The target is a DUF4367 domain-containing protein from Fictibacillus, and the sequence used here may be a single domain of it. The binder is a 63-residue minibinder. In both chains, residues are numbered in order along the sequence shown.

Target sequence: MPVQFKKLKGEVKTEANTFTLTEVKQAFTDKDMKLTTGEMVSQFKLENVNQAAFNSVSKDQIYIYEFPTADERIRGSKLIEEQTQLIDIAHFPIYLEHKNILVIFMNYLPKTNELENKIRDALKSL

The site combines a strand, Phe92 to His98, with the flanking helices. One helical stretch supplies Arg73, Ile74, Ser77, Lys78, Glu81, Glu82 and Gln85, another Glu116, Arg120 and Lys124, and Lys99 sits in a loop just past the strand. It is therefore a greasy, aromatic strip bordered by charges of both signs.

Starting binder: QLLPGFDYYAVARELKNGEERRYRIKSKSGKEYLVDAFREDDYVYFYVYTLDGRLVDAREIDV

Structure prediction before any mutation:
């Protein structure tokens, strides 16, 4: 018997400071971000977390995570940092943390901020 | 973790709107980094640089 969470999340759209992966994807679409489905690198994967990966036309990688709460997002961000331990490469991950949502952006062309700014604007619109 | 002794969330909670701070932090390997922290409205921004100015980490946290 699958666990029924409908009542806990039945008013997600009206509950303050809690957003779904679908709402984040829609916010990206509203900003015309032209993304294709990608695959998460294993070191960025978390267990029991709704998560998804996308690629931009410029081959940037975007990872999105939906946590139950902001406290869980903080714990998840720390765990990903421990799992990846990547600090001396030209293409470091950028963490964008908003409410219960984490977005990690792997900018292949670090001299342009266009996509990073669209992600920032999308998160702020939530 | 690049900077295991640097608590981004504690600093984010401390900063007042418009406040900027710079920290000089030593990693476990003994390398030194500069951390710029800046708050604008409901967000705190962190940028981590090597001493010669190369950006190596960034994050943005709502408060």

In the starting model, the binder's last strand, residues 57 to 62, paired with the target strand through backbone hydrogen bonds, while Tyr9 on its helix and Tyr43 and Tyr45 on a neighbouring strand reached the surroundings. Every structure and every binding effect described here was computed; none was measured in a laboratory.

The first candidate carried Q1M/Y45I/L55Y. In the starting design, Gln1, in the N-terminal loop, lay against target Glu81; Tyr45 hydrogen-bonded to Lys124; and Leu55, in the loop before the last strand, covered Phe92. The predicted effect was strongly negative, and the starting design remained the running best. The model gave no reliable placement for the new side chains, so their contacts cannot be read. Isoleucine cannot make tyrosine's side-chain hydrogen bond, which may have contributed, but the three mutations were not separated.

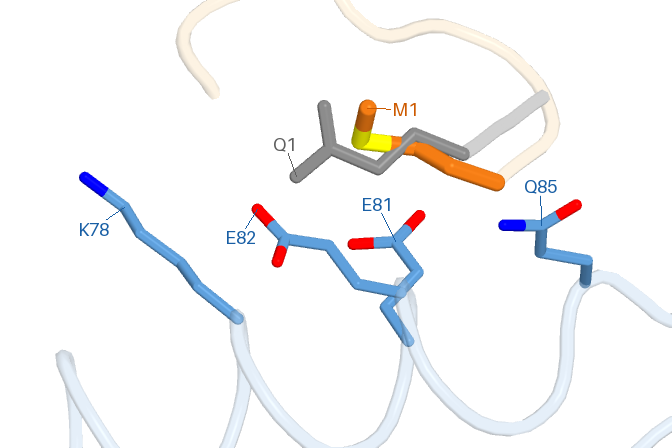
Q1M in orange over the old glutamine in gray, laid onto the earlier design's pose, with target residues Lys78, Glu81, Glu82 and Gln85 in blue. In every panel, a dashed line is a polar contact in that particular model; a bond that most other predictions lack is treated as absent in the text.

Next came L2P/E60V/I61R. Leu2 had no steady contact with the target. Glu60, mid-strand, paired through its backbone with Tyr95 and Glu97, while its side chain lay along Leu96 and formed a salt bridge with Arg120. Ile61 rested on Glu97. This combination had a negative predicted effect and was dropped. Val60 kept its backbone pairing and its contact with Leu96 but lost the salt bridge, while Arg61 gained salt bridges with Glu81 and Glu97. Elsewhere, Ala58 and Asp62 each lost a backbone hydrogen bond to the target strand. Weaker strand pairing may have outweighed the new charge pairs, though no single mutation can be blamed.

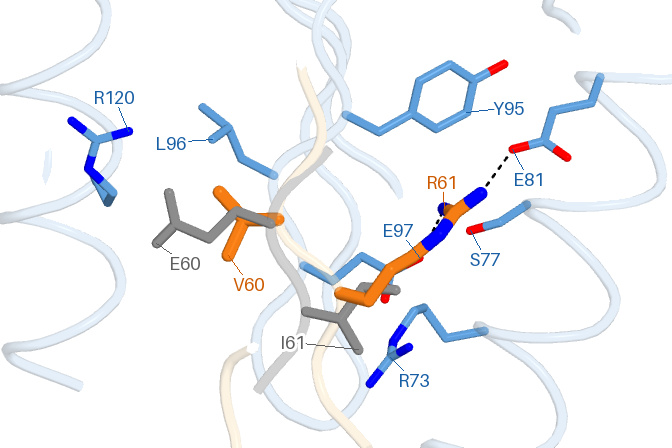
E60V and I61R, with target residues Arg73, Ser77, Glu81, Tyr95, Leu96, Glu97 and Arg120.

A single mutation followed, D62E, at the end of the binder's last strand. Asp62 made salt bridges with Arg73 and Lys99, touched His98, and hydrogen-bonded to the backbone of Lys99, while its own backbone paired with Glu97. Lengthening the side chain by one carbon was predicted to have a negative effect, so Asp62 stayed. Glu62 kept most of these contacts, including the salt bridge with Lys99, but not the one with Arg73. The charge was unchanged, so the likely problem was the longer side chain's fit between two basic partners.

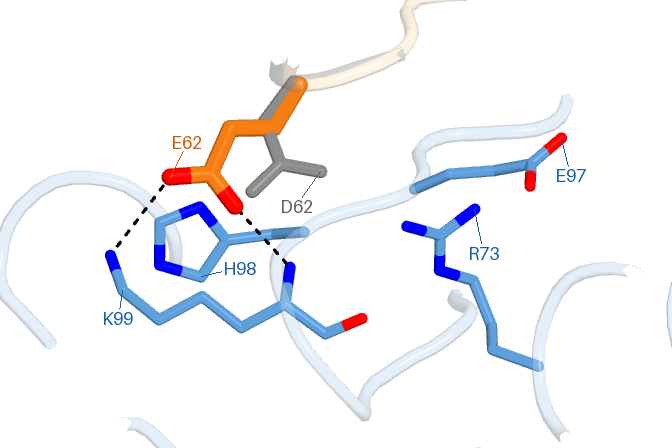
D62E, with target residues Arg73, Glu97, His98 and Lys99.

The candidate Y9I/K31Q/Y43F altered two tyrosines and a lysine. Tyr9, on the binder's helix, lay over Ile74 and Lys78 and both touched and hydrogen-bonded to Glu97. Tyr43 hydrogen-bonded to His98 and rested on Lys124; Lys31 had no steady contact. A large negative effect was predicted, and the running best did not change. No trustworthy pose emerged for the altered residues. Both tyrosine replacements removed a hydroxyl group that had been hydrogen-bonding, a plausible cause, but the trial could not say which mattered more.

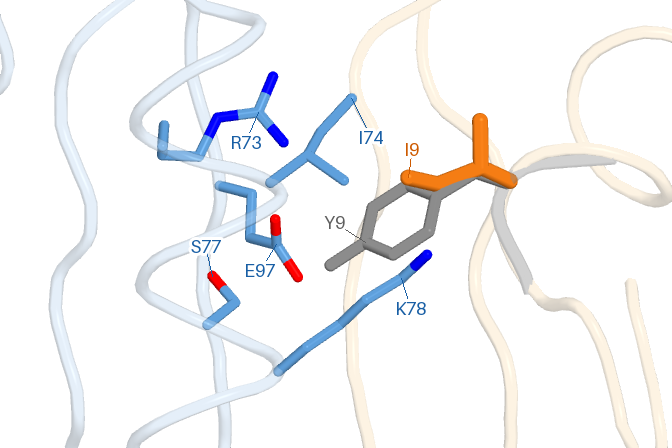
Y9I, laid onto the earlier design's pose, with target residues Arg73, Ile74, Ser77, Lys78 and Glu97.

L55M/R59K/E60Q made three conservative exchanges. Leu55 covered Phe92, Arg59 formed a salt bridge with Glu81 and lay against Tyr95, and Glu60 had the contacts already described. The predicted effect was essentially neutral, and the candidate was not carried forward. Met55 still covered Phe92, Lys59 kept the salt bridge but not the contact with Tyr95, and Gln60 replaced its salt bridge to Arg120 with a hydrogen bond. Similar size and polarity probably preserved enough of the interface, although opposing small effects could also have cancelled out.

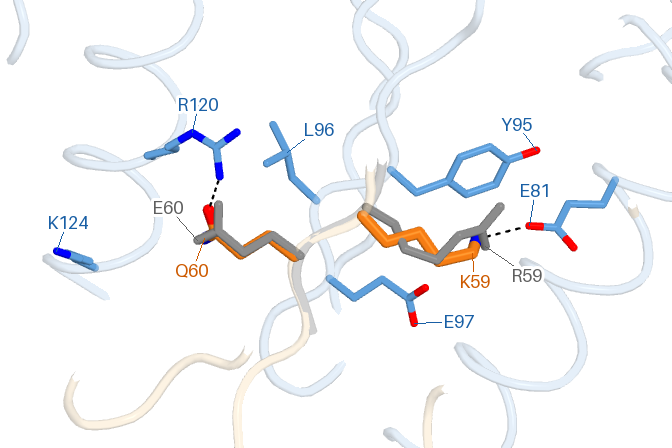
R59K and E60Q, with target residues Glu81, Tyr95, Leu96, Glu97, Arg120 and Lys124.

V48Y tested a position on the binder's third strand where valine had no steady target contact. The prediction was negative, and valine was retained. Tyr48 did not reach the target either. The only change listed at the interface was that Asp57 no longer sat near the like-charged Glu81, which should hardly hurt. The contacts therefore do not explain the result.

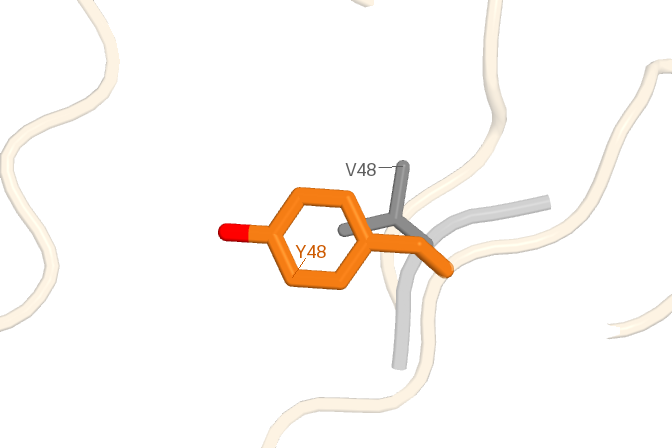
V48Y, with no target residue close enough to be drawn.

Y8K changed the helix residue just before Tyr9. Tyr8 had no steady contact with the target. Here the predicted effect was positive, and Y8K became part of the running best. Lys8 formed a salt bridge with Glu81, Arg59 gained a hydrogen bond to Ser77, and Asp57 no longer crowded Glu81. The simplest inference is that a positive charge suited this acidic spot, where the tyrosine had contributed nothing directly.

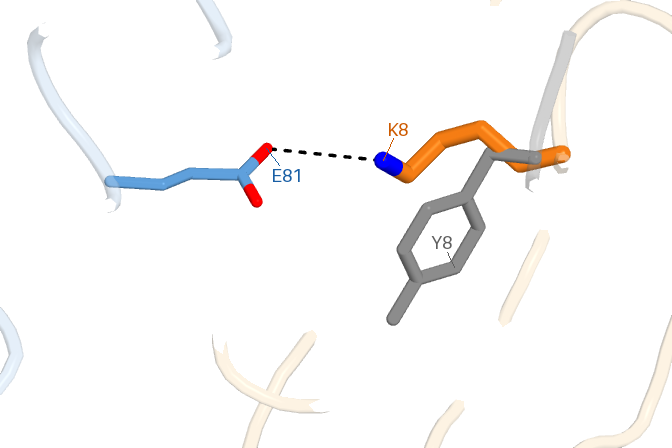
Y8K, with target residue Glu81.

On this new background, L55F/R59Q/I61R was tried. Leu55 still covered Phe92 and Ile61 still rested on Glu97, while Arg59 now had salt bridges with Glu81 and Glu97, a hydrogen bond to Ser77 and contact with Tyr95. The predicted effect was strongly negative, leaving the Y8K design in place. The model could not place the new side chains dependably. Losing the positive charge of Arg59 beside two glutamates is a reasonable suspect, but the other two mutations could equally have contributed.

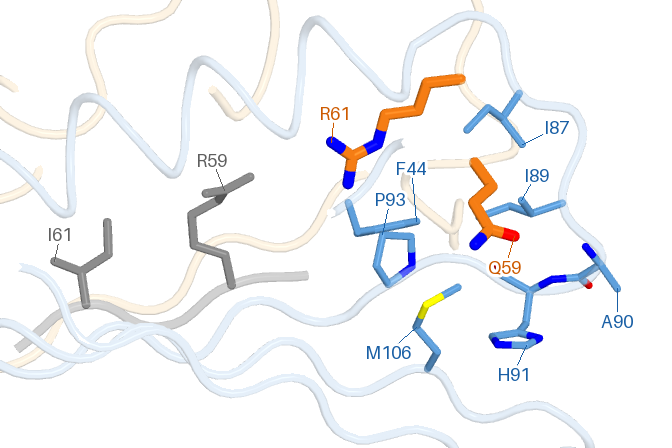
R59Q and I61R, laid onto the earlier design's pose, with target residues Phe44, Ile87, Ile89, Ala90, His91, Pro93 and Met106.

L55M/A58Y/E60Y came next. Leu55 covered Phe92. Ala58 touched Ile94 and paired through its backbone with Tyr95. Glu60 kept its pairing and its salt bridge with Arg120, though it also lay near the like-charged Glu116. Again the predicted effect was negative by a wide margin, and nothing was carried forward. With no dependable pose, the new contacts are unknown. Two bulky aromatic rings in the pairing strand may have been too large for the space, but the trial does not show which did the harm.

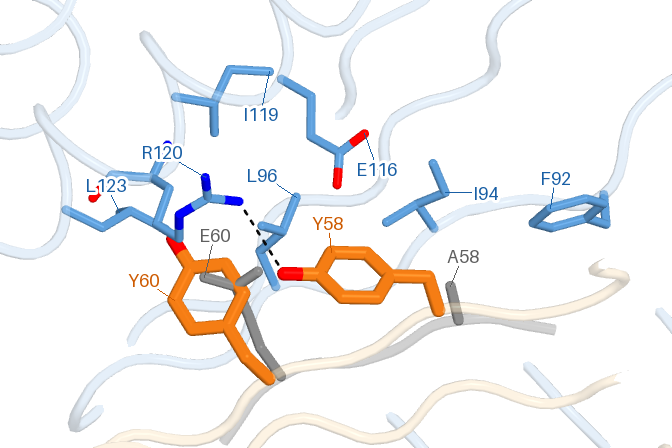
A58Y and E60Y, with target residues Phe92, Ile94, Leu96, Glu116, Ile119, Arg120 and Leu123.

Y9F/R59Y/E60M removed polar groups from three contact residues: the Tyr9 hydroxyl that hydrogen-bonded to Glu97, the Arg59 charge that paired with Glu81 and Glu97, and the Glu60 charge that paired with Arg120. A large negative effect was predicted, and the running best stood. The placement was again too uncertain to read. The shared loss of polar partners at a highly charged site may explain it, without showing how much each position contributed.

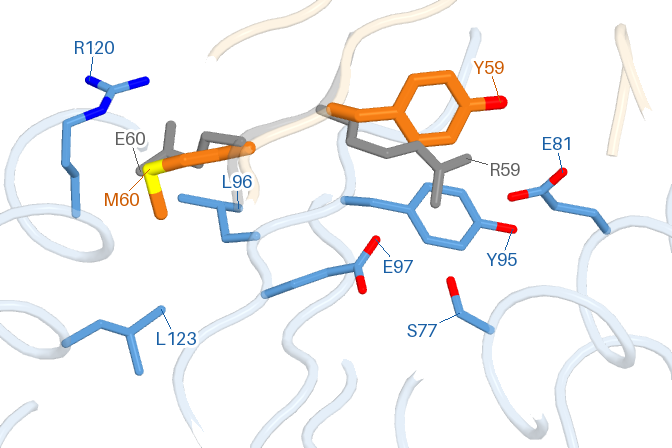
R59Y and E60M, laid onto the earlier design's pose, with target residues Ser77, Glu81, Tyr95, Leu96, Glu97, Arg120 and Leu123.

D62E was then repeated, this time with Lys8 present. Asp62 had the same contacts as before, including salt bridges with both Arg73 and Lys99. The predicted effect was negative once more, and aspartate stayed. As on the earlier background, Glu62 held on to Lys99, His98 and the strand pairing but lost Arg73. The repeat strengthens the inference that the shorter acid fits better here.

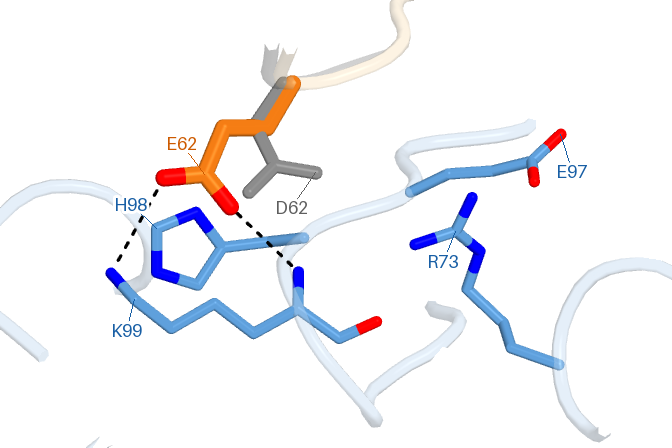
D62E in the Lys8 background, with target residues Arg73, Glu97, His98 and Lys99.

I25T/S29L/D57M combined two positions away from the target with one at its edge. Ile25 and Ser29 had no steady contact, and Asp57, at the start of the last strand, only grazed Phe92 and Pro93. The predicted effect was positive, and all three mutations were carried forward. Met57 settled against Pro93 and Tyr95, while Ala58 gained contact with Phe92 and a backbone hydrogen bond with Pro93. Thr25 and Leu29 still made no steady contact. A greasy side chain at position 57 suits these neighbours better than a charged one, which probably helped, but the three mutations were never tested apart.

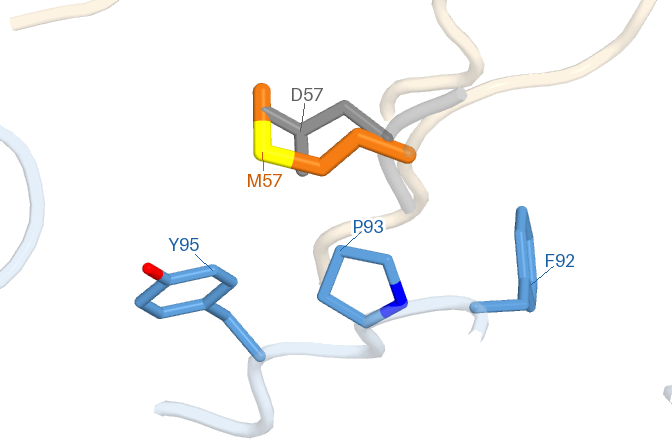
D57M, with target residues Phe92, Pro93 and Tyr95.

Q1N/Y9L/E60W was built on that improved design. Gln1 now lay against Lys78, Tyr9 kept its contacts with Ile74, Lys78 and Glu97, and Glu60 kept its salt bridge with Arg120. The predicted effect was strongly negative, and the candidate was set aside. Asn1 made only slight contact, and Leu9 kept Ile74 but lost Lys78 and Glu97. Trp60 spread over Leu96, Arg120, Leu123 and Lys124 without the salt bridge. The extra surface covered by tryptophan evidently did not make up for the combined losses, whose shares remain unknown.

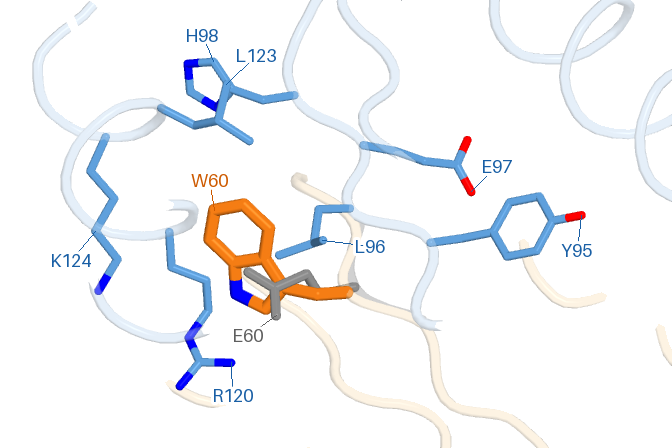
E60W, with target residues Tyr95, Leu96, Glu97, His98, Arg120, Leu123 and Lys124.

Y9Q examined the helix tyrosine alone. Tyr9 still lay over Ile74 and Lys78 and hydrogen-bonded to Glu97. This single mutation had a large negative predicted effect, so tyrosine was kept. Gln9 touched only Ile74, and nearby Met57 lost Tyr95 while Ala58 lost Phe92. Glutamine is polar but lacks an aromatic ring, which suggests that polarity alone could not replace tyrosine's broad surface.

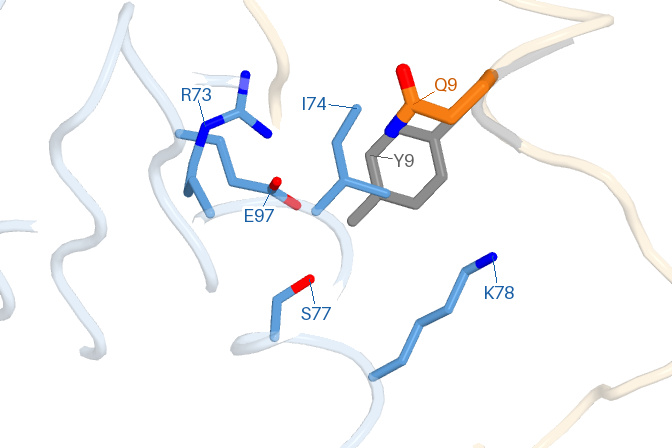
Y9Q, with target residues Arg73, Ile74, Ser77, Lys78 and Glu97.

L55M was now tried by itself. Leu55 covered Phe92 from the loop before the last strand. The prediction showed no meaningful change, and leucine was retained. Met55 covered the same phenylalanine, as might be expected from two greasy side chains of similar size.

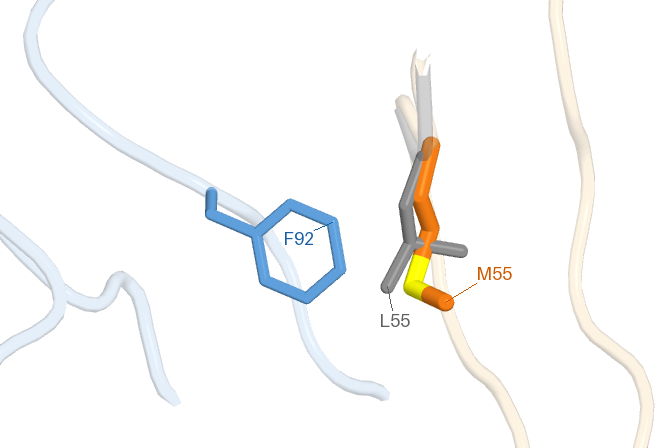
L55M, with target residue Phe92.

A58W put the largest side chain at a small position in the pairing strand. Ala58 touched Phe92 and Ile94, and its backbone paired with Pro93 and Tyr95. The predicted effect was strongly negative, and alanine stayed. Trp58 kept the backbone pairing and Ile94, lost Phe92, and came up against Glu116. Since the pairing survived, the sheer bulk of the ring is the likelier problem.

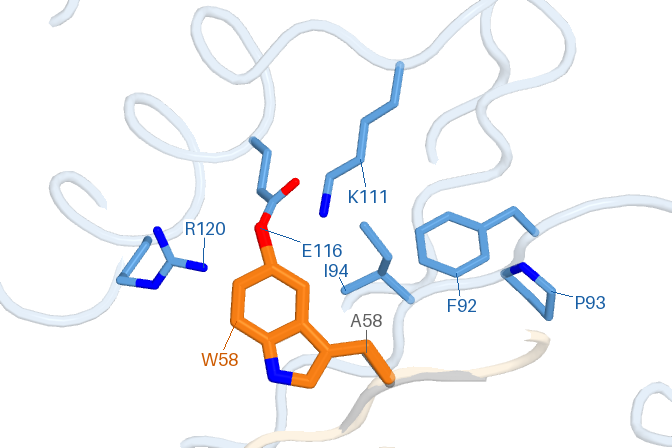
A58W, with target residues Phe92, Pro93, Ile94, Lys111, Glu116 and Arg120.

K31R exchanged one positive side chain for another on the binder's second strand, where Lys31 had no steady contact. The predicted effect was neutral, and lysine remained. Arg31 did form a salt bridge with Asp88, but this contact, perhaps too exposed to count for much, brought no predicted gain.

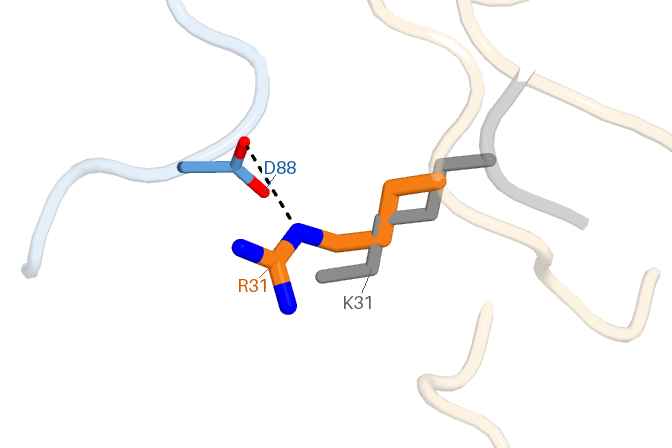
K31R, with target residue Asp88.

S27N changed a first-strand residue that did not steadily touch the target. No real difference was predicted, and serine was kept. Asn27 made no steady contact either, in keeping with a small polar exchange away from the interface.

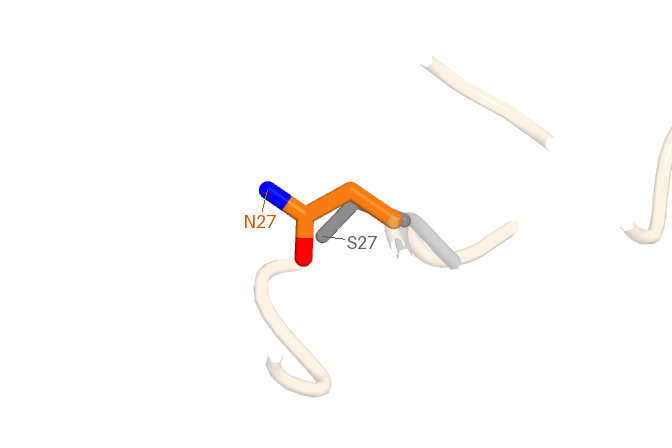
S27N, with no target residue close enough to be drawn.

K28R altered a loop residue whose lysine made only passing contact with Glu82 and Gln85. The predicted effect was again flat, and the mutation was not adopted. Arg28 hydrogen-bonded to Gln85, yet one more polar contact at the rim apparently added little.

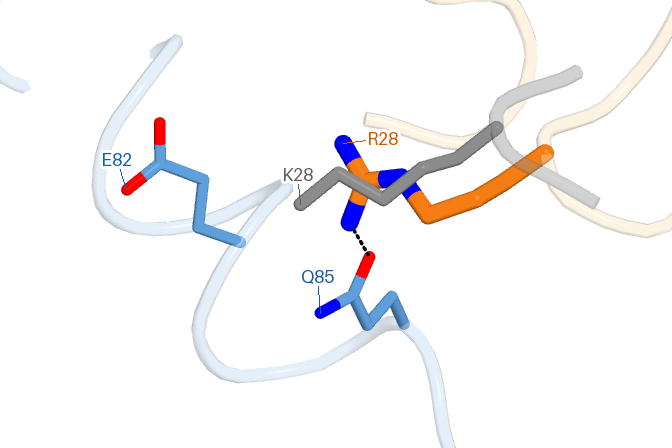
K28R, with target residues Glu82 and Gln85.

The overall best was therefore the starting design with Y8K and I25T/S29L/D57M, whose predicted binding was much better than that of the start.

Final binder: QLLPGFDKYAVARELKNGEERRYRTKSKLGKEYLVDAFREDDYVYFYVYTLDGRLVMAREIDV

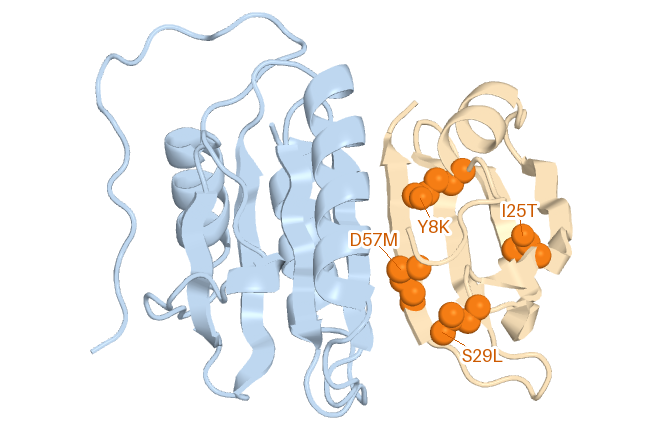
The whole final complex, with the target in pale blue, the binder in pale orange and the side chains that differ from the start as orange spheres.

Taken together, the predictions favor a binder strand paired with target residues 93 to 97, flanked by side chains matched to the charges around it. Position 9 has the clearest demand: keep tyrosine, which covers Ile74 and Lys78 and hydrogen-bonds to Glu97. Glutamine alone was predicted to be much worse, and isoleucine, phenylalanine and leucine all appeared in strongly negative combinations. Position 62 wants aspartate, able to reach both Arg73 and Lys99; the longer glutamate was predicted to be worse on two backgrounds. Position 58 wants a small residue such as alanine, because tryptophan alone was strongly unfavorable and tyrosine failed in company.

Position 8 favors a positive charge facing Glu81. Position 57 probably favors a greasy side chain against Pro93 and Tyr95, although methionine arrived with two other mutations. Position 55 needs a greasy side chain over Phe92, and leucine and methionine served equally well; the aromatic replacements were tested only in failing groups.

At position 59 a positive charge near Glu81 and Glu97 looks sensible: lysine was tolerated within a neutral combination, while glutamine and tyrosine appeared only in strongly negative ones. At position 60, glutamate or glutamine seems the safer choice beside Arg120, since valine, tyrosine, methionine and tryptophan all came in unfavorable groups. The evidence for keeping Tyr43, Tyr45 and Ile61 is similarly indirect.

What to avoid is bulk in the pairing strand at position 58, loss of the tyrosine at position 9, and the assumption that any added contact helps. New polar contacts at positions 28 and 31 brought no predicted gain, and V48Y was predicted to be harmful without touching the target at all.